# Tuning a minibinder for a Runella LytTR regulator

The target is a LytTR family transcriptional regulator from an unclassified Runella, possibly just one domain of it.

Target sequence: MNTPQSLPSLCPPIFLRIGDRKEAVSLMQIVRFQSERNYTRVYLTDGRQVLMAKTLGAFERLLPSSFVRIHRSHLVNHSFISHWVDSPLKNTLVLTNGQVLTIANRRIKEFTEMNHRLRHKA

Starting minibinder, 90 residues: SEEEFLEELGKNFLRAILLNGLMDEEGEFFGNLTFEELKKLSEEEFQEVLLSALEKYRPGYPEITEEQWELVKKGMNKSIPYYLEIIKNQ

Computed backbone of the complex, before any changes:
């Protein structure tokens, strides 16, 4: 796909309320979403977190395929995956910021296939 | 092509608009409509709300000409049936 000169990126900002202000945030600045009972916590690249009263699934269905569901509690931006560790006892995902997350056993096949597609498209 | 790029941008604007609506508990982004109320609109009403919301982004993209902006709108509108189905099933 051709990208014309002088045009913006394909990633329009979303506006998050952080404290008493709304801030423009690119999806590229979101590391991951984590389910916490009736809430979802959004992790930003600068270390800030935003708590929202929405389900993880609601975000998953709207976000681009670069956000991958690895666990019932974790939806992760593929751009921030460093590597994963595949062991007989546990599958873990290591993020570029050093955080370690569990990949649910039933999602390992889907994650592996999704990861290959995203890497080959890049 | 430039047309394909701008239409894809329109789809990405629709996604951003819906994410903002999902995240906005006060409903200010949709003219006082909540996300749940948005899900109950007809497709024509949905399109009208989305076009109004899209115009809020317009000042941030002075580099896009009016002709190019029409392609952005076209891309957004083509994506409406898909995203309307997604949000109504939540």
């Amino acid at each position: 796909m051709n990208t014309p000169q002088s045009l913006p990126s394909l990633c329009p900002p979303i506006f998050l309320r952080i404290g008493d202000r709304k801030e423009a945030v690119s999806l590229m600045q979101i590391v991951r979403f984590q389910s916490e009972r009736n809430y979802t916590r959004v992790y930003l690249t600068d270390g800030r977190q935003v708590l929202m009263a929405k389900t993880l699934g609601a975000f998953e269905r709207l976000l681009p395929s670069s956000f991958v569901r690895i666990h019932r509690s974790h939806l992760v931006n593929h751009s921030f995956i460093s590597h994963w560790v595949d062991s007989p006892l546990k599958n873990t995902l290591v993020l570029t910021n050093g955080q370690v997350l569990t990949i649910a056993n039933r999602r390992i096949k889907e994650f592996t296939e999704m990861n290959h597609r995203l890497r080959h498209k890049a | 092509s430039e047309e394909e790029f701008l239409e894809e941008l329109g789809k990405n604007f629709l996604r951003a608009i819906l994410l903002n609506g999902l995240m906005d508990e006060e409903g200010e982004f949709f003219g006082n409509l909540t996300f749940e109320e948005l899900k109950k609109l007809s497709e024509e009403e949905f399109q009208e709300v989305l076009l109004s919301a899209l115009e809020k982004y317009r000042p941030g993209y002075p580099e896009i000409t009016e002709e190019q902006w029409e392609l952005v709108k076209k891309g957004m509108n083509k994506s409406i049936p898909y995203y309307l189905e997604i949000i109504k099933n939540q």

The site runs from a proline-rich loop (Pro8 to Pro13), across strand residues such as Ile14, Phe15 and Met52, to a helix bearing Phe59 and Leu62. The binder meets it mainly with its first helix. Each effect described here rests on how a modelled interface is rated, so structures and outcomes alike are computed, not measured.

Every variant edits the best design so far and is compared with it, beginning with the starting binder.

## What do F5V and L22K do?

They bring a large predicted loss, with no reliable pose. In helix 1, Phe5 had covered the target's Leu7, Pro8 and Leu10, and Leu22 its Ala58, Phe59 and Leu62. Putting a charge on that greasy patch is a plausible cause, though the edits are not separated.

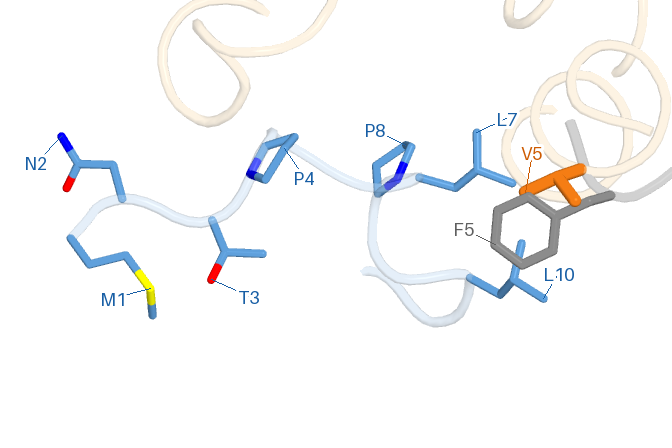
F5V near target Leu7, Pro8 and Leu10, with the old side chain gray, the new one orange and the target blue. Only one of the repeated predictions is pictured each time, with dashes for its possible hydrogen bonds; the description keeps to bonds found in a majority of the models.

## How do F5P, L19V and I86K fare?

This variant is predicted to bind more weakly. Pro5 loses steady contact, and Lys86, in helix 4, only grazes target Arg61. Leu19 had reached target Ile14, Leu27, Leu62 and Leu63; the shorter valine keeps just Ile14 and Leu62, probably leaving the patch underfilled.

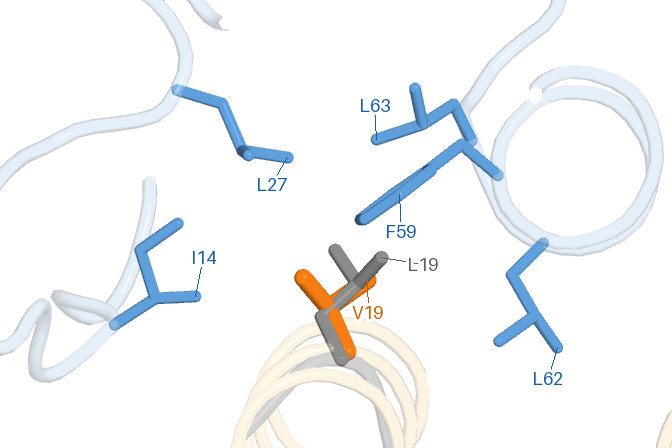
L19V with target Ile14, Leu27, Leu62 and Leu63.

## What comes of E2Y, E8M and L9Y?

Predicted binding holds steady. Tyr2 finds no lasting partner, and Met8 loosens the contact with target Leu10. Tyr9 gives up target Pro12 but hydrogen-bonds to the backbone of Pro8, perhaps an even trade.

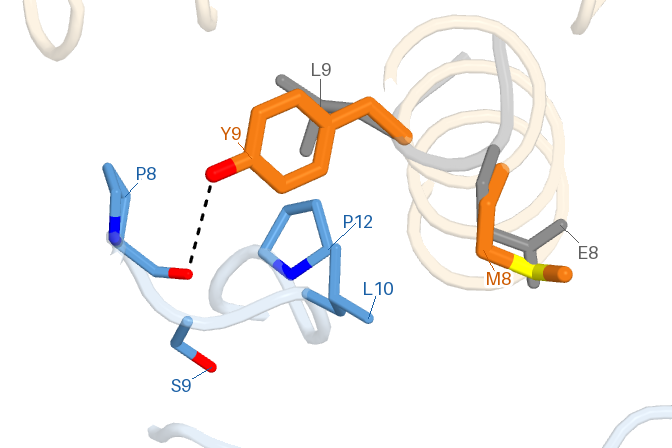
L9Y and E8M beside target Pro8, Leu10 and Pro12.

## What happens with F5Y, R15K and M76F?

The result is a predicted loss. Tyr5 still lies along the target's loop, and Phe76, in helix 4, has no steady contact. Arg15 had hydrogen-bonded to the backbone of target Leu62 and rested on Leu63 and Pro64. Lysine, lacking arginine's broad, flat tip, only brushes this region.

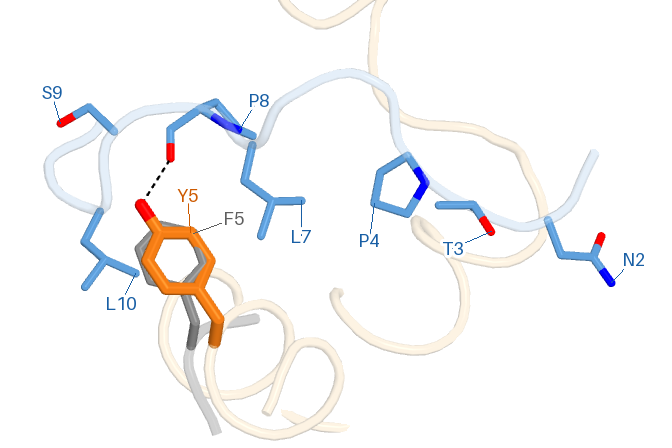
F5Y with target Leu7, Pro8 and Leu10.

## And L9V with R15K?

Binding is again predicted to weaken. Val9 falls short of target Leu10 and Pro12, and Lys15 again drops the backbone bond. Two losses sharing R15K suggest that arginine matters, although neither isolates it.

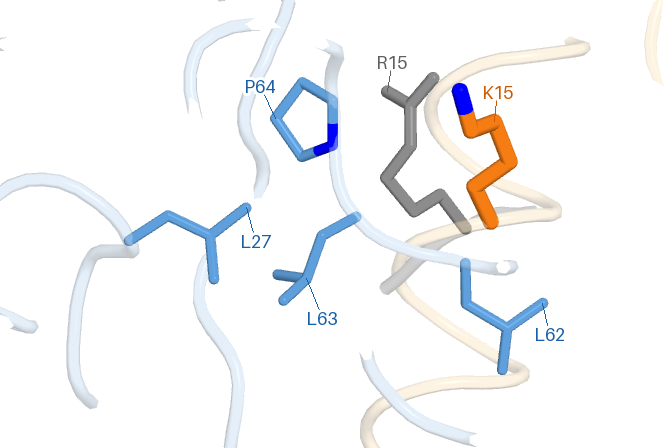
R15K beside target Leu62, Leu63 and Pro64.

## Do F13I and E28K make a difference?

Predicted binding hardly moves. Ile13 sits on target Pro12 as phenylalanine did. Lys28, in a binder loop, gives up Glu28's salt bridge to target Lys22, so that bridge appears dispensable.

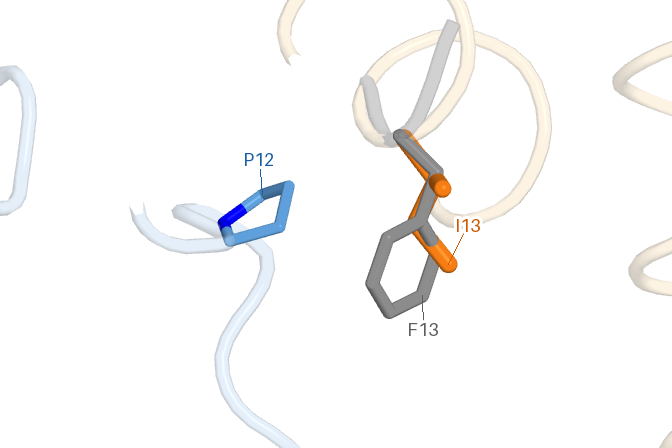
F13I against target Pro12.

## Where do L22R, M23Q and E63K lead?

They lead to a large predicted loss. Arg22 leaves the patch around target Phe59. Met23 had nestled among target Ile14, Leu16, Met52 and Phe59, and glutamine retains only Met52. Loop position 63 is marginal before and after, so the likelier cause is polar groups replacing hydrophobic packing.

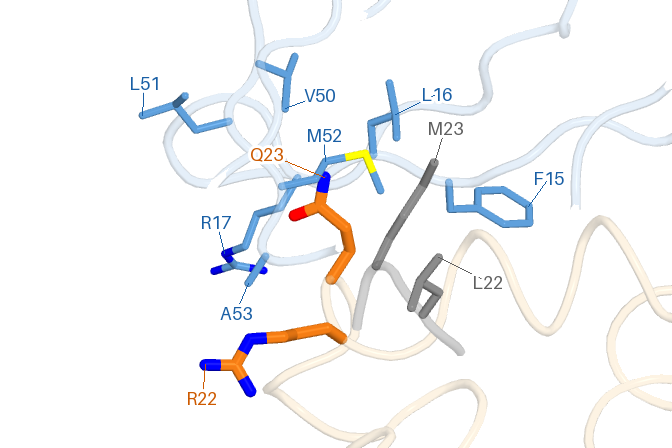
M23Q and L22R near target Leu16, Met52 and Ala53.

## What about N20T, K40E and M76F?

This is a large predicted gain, and all three edits carry forward in the new best design so far. Thr20 keeps asparagine's hydrogen bond to the backbone of target Phe15 and now packs against that residue instead of Ile14. Threonine's methyl group may suit this spot. Glu40 (helix 2) and Phe76 make no steady contact, but could act through the binder's fold, so the credit stays shared.

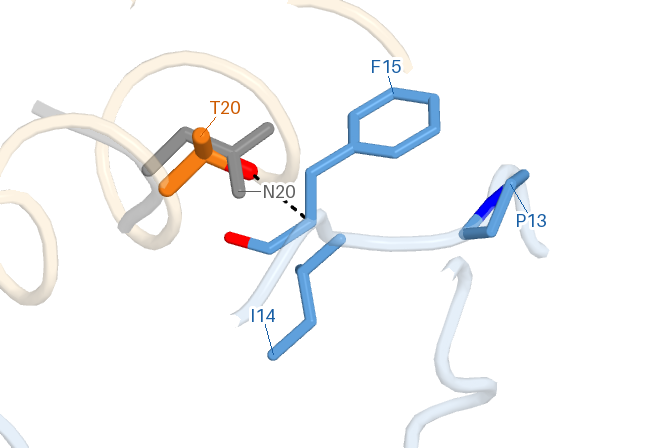
N20T alongside target Pro13, Ile14 and Phe15.

## How do F5Y, E25D and E28D compare?

Predicted affinity is about level. Tyr5 adds a hydrogen bond to the backbone of target Pro8. In the binder's loop, Asp25 swaps a backbone bond to target Ala53 for a salt bridge with Lys54, while Asp28 keeps the bridge to target Arg17 but loses Lys22. These polar pairings seem fairly interchangeable.

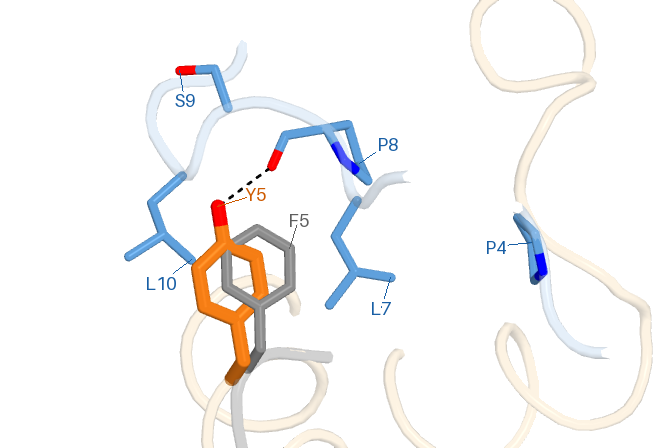
F5Y next to target Leu7, Pro8 and Leu10.

## What is the effect of G21M and E85D?

The variant is predicted to bind more tightly and becomes the best design so far, keeping both edits. Neither position holds a steady target contact, so direct contacts do not explain it. Replacing flexible glycine may steady helix 1. Nearby, Met23 trades target Ile14 and Phe33 for Val42, and Phe29 picks up target Leu16.

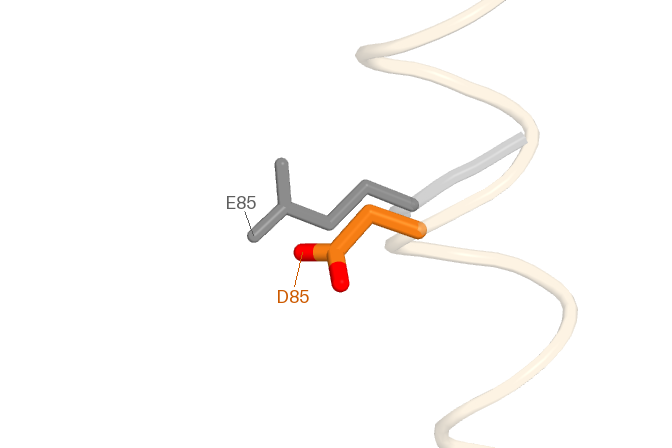
E85D, with no target residue close enough to draw.

## What follows from L18P and Y57W?

A large predicted loss follows, with no dependable pose. Leu18 had touched target Leu62, and proline is likely to disrupt helix 1. Tyr57, in helix 3, had rested on target Pro12, Pro13 and Phe15 and bonded to the Pro13 backbone. Tryptophan lacks its hydroxyl, so either edit could be responsible.

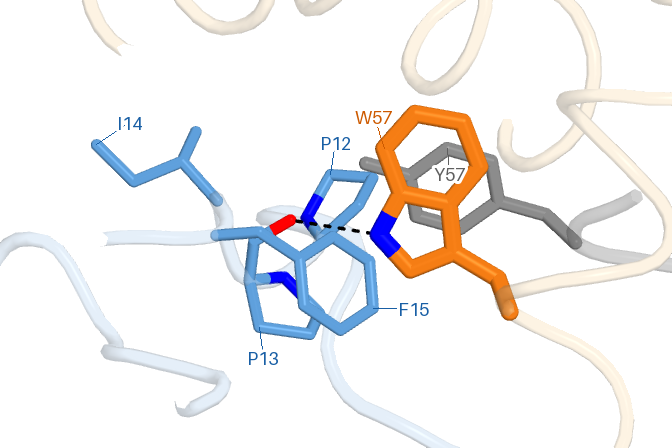
Y57W near target Pro12, Pro13 and Phe15.

## How does the binder respond to F13M and L19K?

Predicted binding drops sharply, and no convincing pose emerges. Methionine preserves the greasy character of position 13, over target Pro12. Lys19 is the stronger suspect, bringing charge to where leucine met target Ile14, Leu27, Leu62 and Leu63.

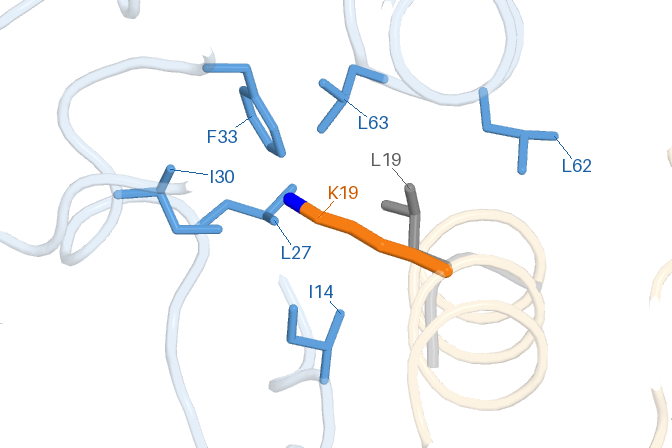
L19K, overlaid on the earlier design's pose, with target Ile14, Leu27, Leu62 and Leu63.

## And to F13W, L19K and Y61T?

This too is a large predicted loss without a settled pose. Position 13 grows bulkier, and loop position 61 loses the ring that lay on target Pro8. The recurrence of L19K strengthens the inference that its hydrophobic surroundings reject charge.

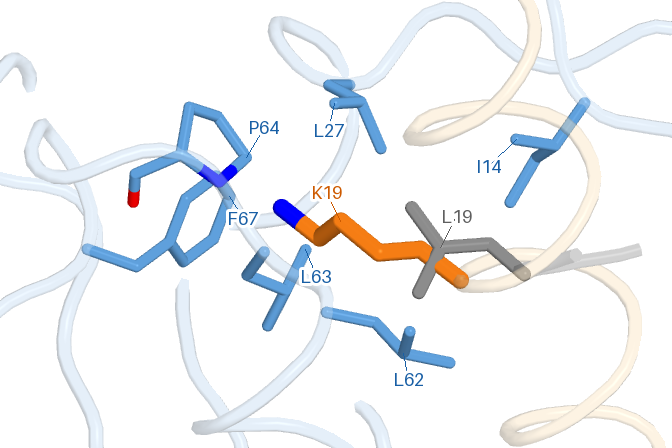
L19K, placed on the earlier design's pose, among target Ile14, Leu27, Leu62 and Leu63.

## What do F5Q, E8Q and M23F change?

Predicted affinity changes little. Both glutamines let go of target Leu10, while Phe23 keeps methionine's partners and adds target Ile14 and Phe33. Either extra packing offsets the loosened helix tip, or neither matters much.

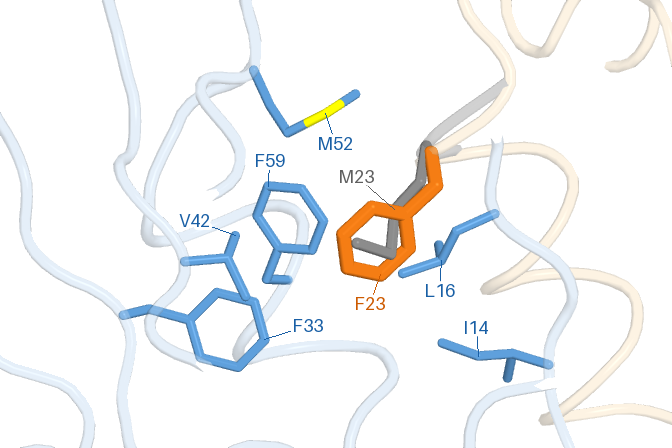
M23F among target Ile14, Leu16, Phe33, Val42, Met52 and Phe59.

## Does E2Y with F13I shift anything?

There is no clear predicted change. Tyr2 now lies on target Leu7 and Pro8, which glutamate did not, and Ile13 again covers target Pro12. Extra contact at this edge seems to add little.

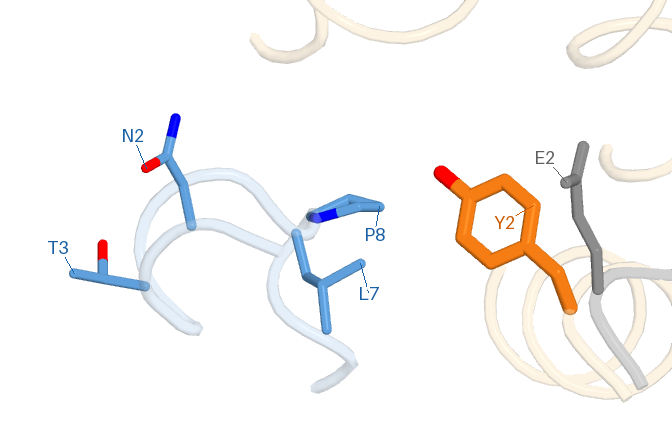
E2Y beside target Leu7 and Pro8.

## How do F29Y, Y57E and Y83M play out?

Together they give a predicted loss. Tyr29 keeps target Phe15 but loses Leu16 and Lys22. Glu57 forfeits target Pro12 and the backbone bond to Pro13, and Met83, in helix 4, no longer holds target Leu62. Any of these thinned contacts could contribute.

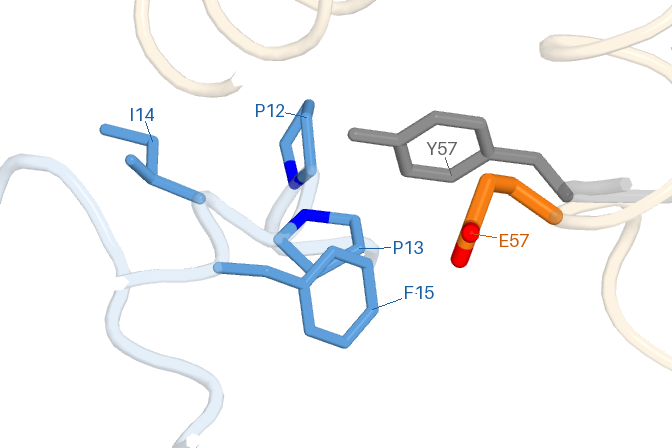
Y57E with target Pro12, Pro13 and Phe15.

## What results from L9F, N12F and L19A?

The variant is predicted to bind far more weakly. Phe9 only skims target Leu10, and Phe12 cannot make asparagine's side-chain bond to that residue's backbone. Ala19 scarcely reaches target Ile14 and Leu62, which fits the idea that this position needs hydrophobic bulk.

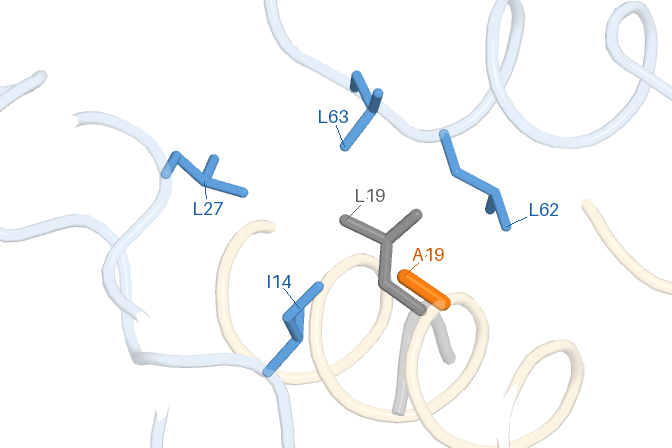
L19A facing target Ile14, Leu27, Leu62 and Leu63.

## What about L22P and E63D?

The pair produces a large predicted loss. Position 63 stays peripheral, but Pro22 touches only target Ala53, abandoning the Phe59 patch. Its neighbor Met23 also loses target Val42, Met52 and Phe59, suggesting that proline distorts or displaces this end of helix 1.

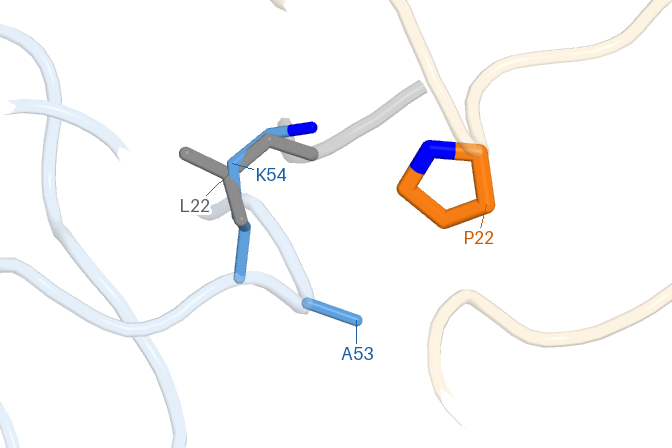
L22P near target Ala53 and Lys54, with the old binder overlaid on the new pose.

## What this target wants from a binder

The best design overall carries N20T, G21M, K40E, M76F and E85D. It is predicted to bind far more tightly than the start, with a confidently modelled interface.

Final sequence: SEEEFLEELGKNFLRAILLTMLMDEEGEFFGNLTFEELKELSEEEFQEVLLSALEKYRPGYPEITEEQWELVKKGFNKSIPYYLDIIKNQ

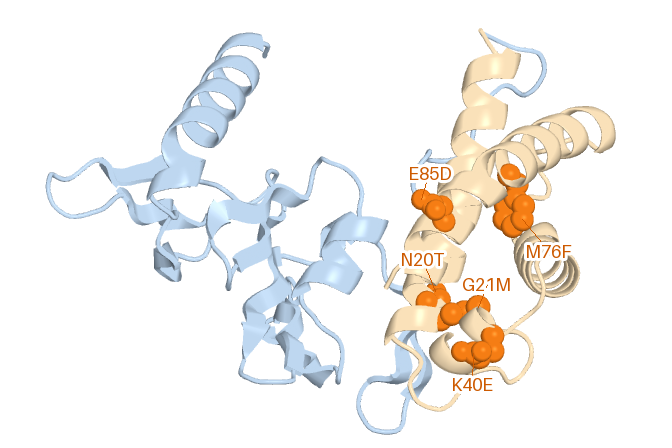
The final complex, with the target pale blue, the binder pale orange and side chains that differ from the start as orange spheres.

The predictions favor an unbroken first helix with a hydrophobic face: leucine at binder positions 19 and 22, and methionine or phenylalanine at 23, covering the target's Ile14, Leu16, Met52, Phe59 and Leu62. Around that core, they favor side chains that hydrogen-bond to the target's backbone: Asn12, Arg15, Thr20 and Tyr57. Binder positions 2, 5, 8, 13, 25 and 28 appear more forgiving.

Since edits came in groups, these preferences are inferences. The predictions argue against charged or smaller side chains at 19 and 22, a polar one at 23, lysine at 15, and proline within the binding helix.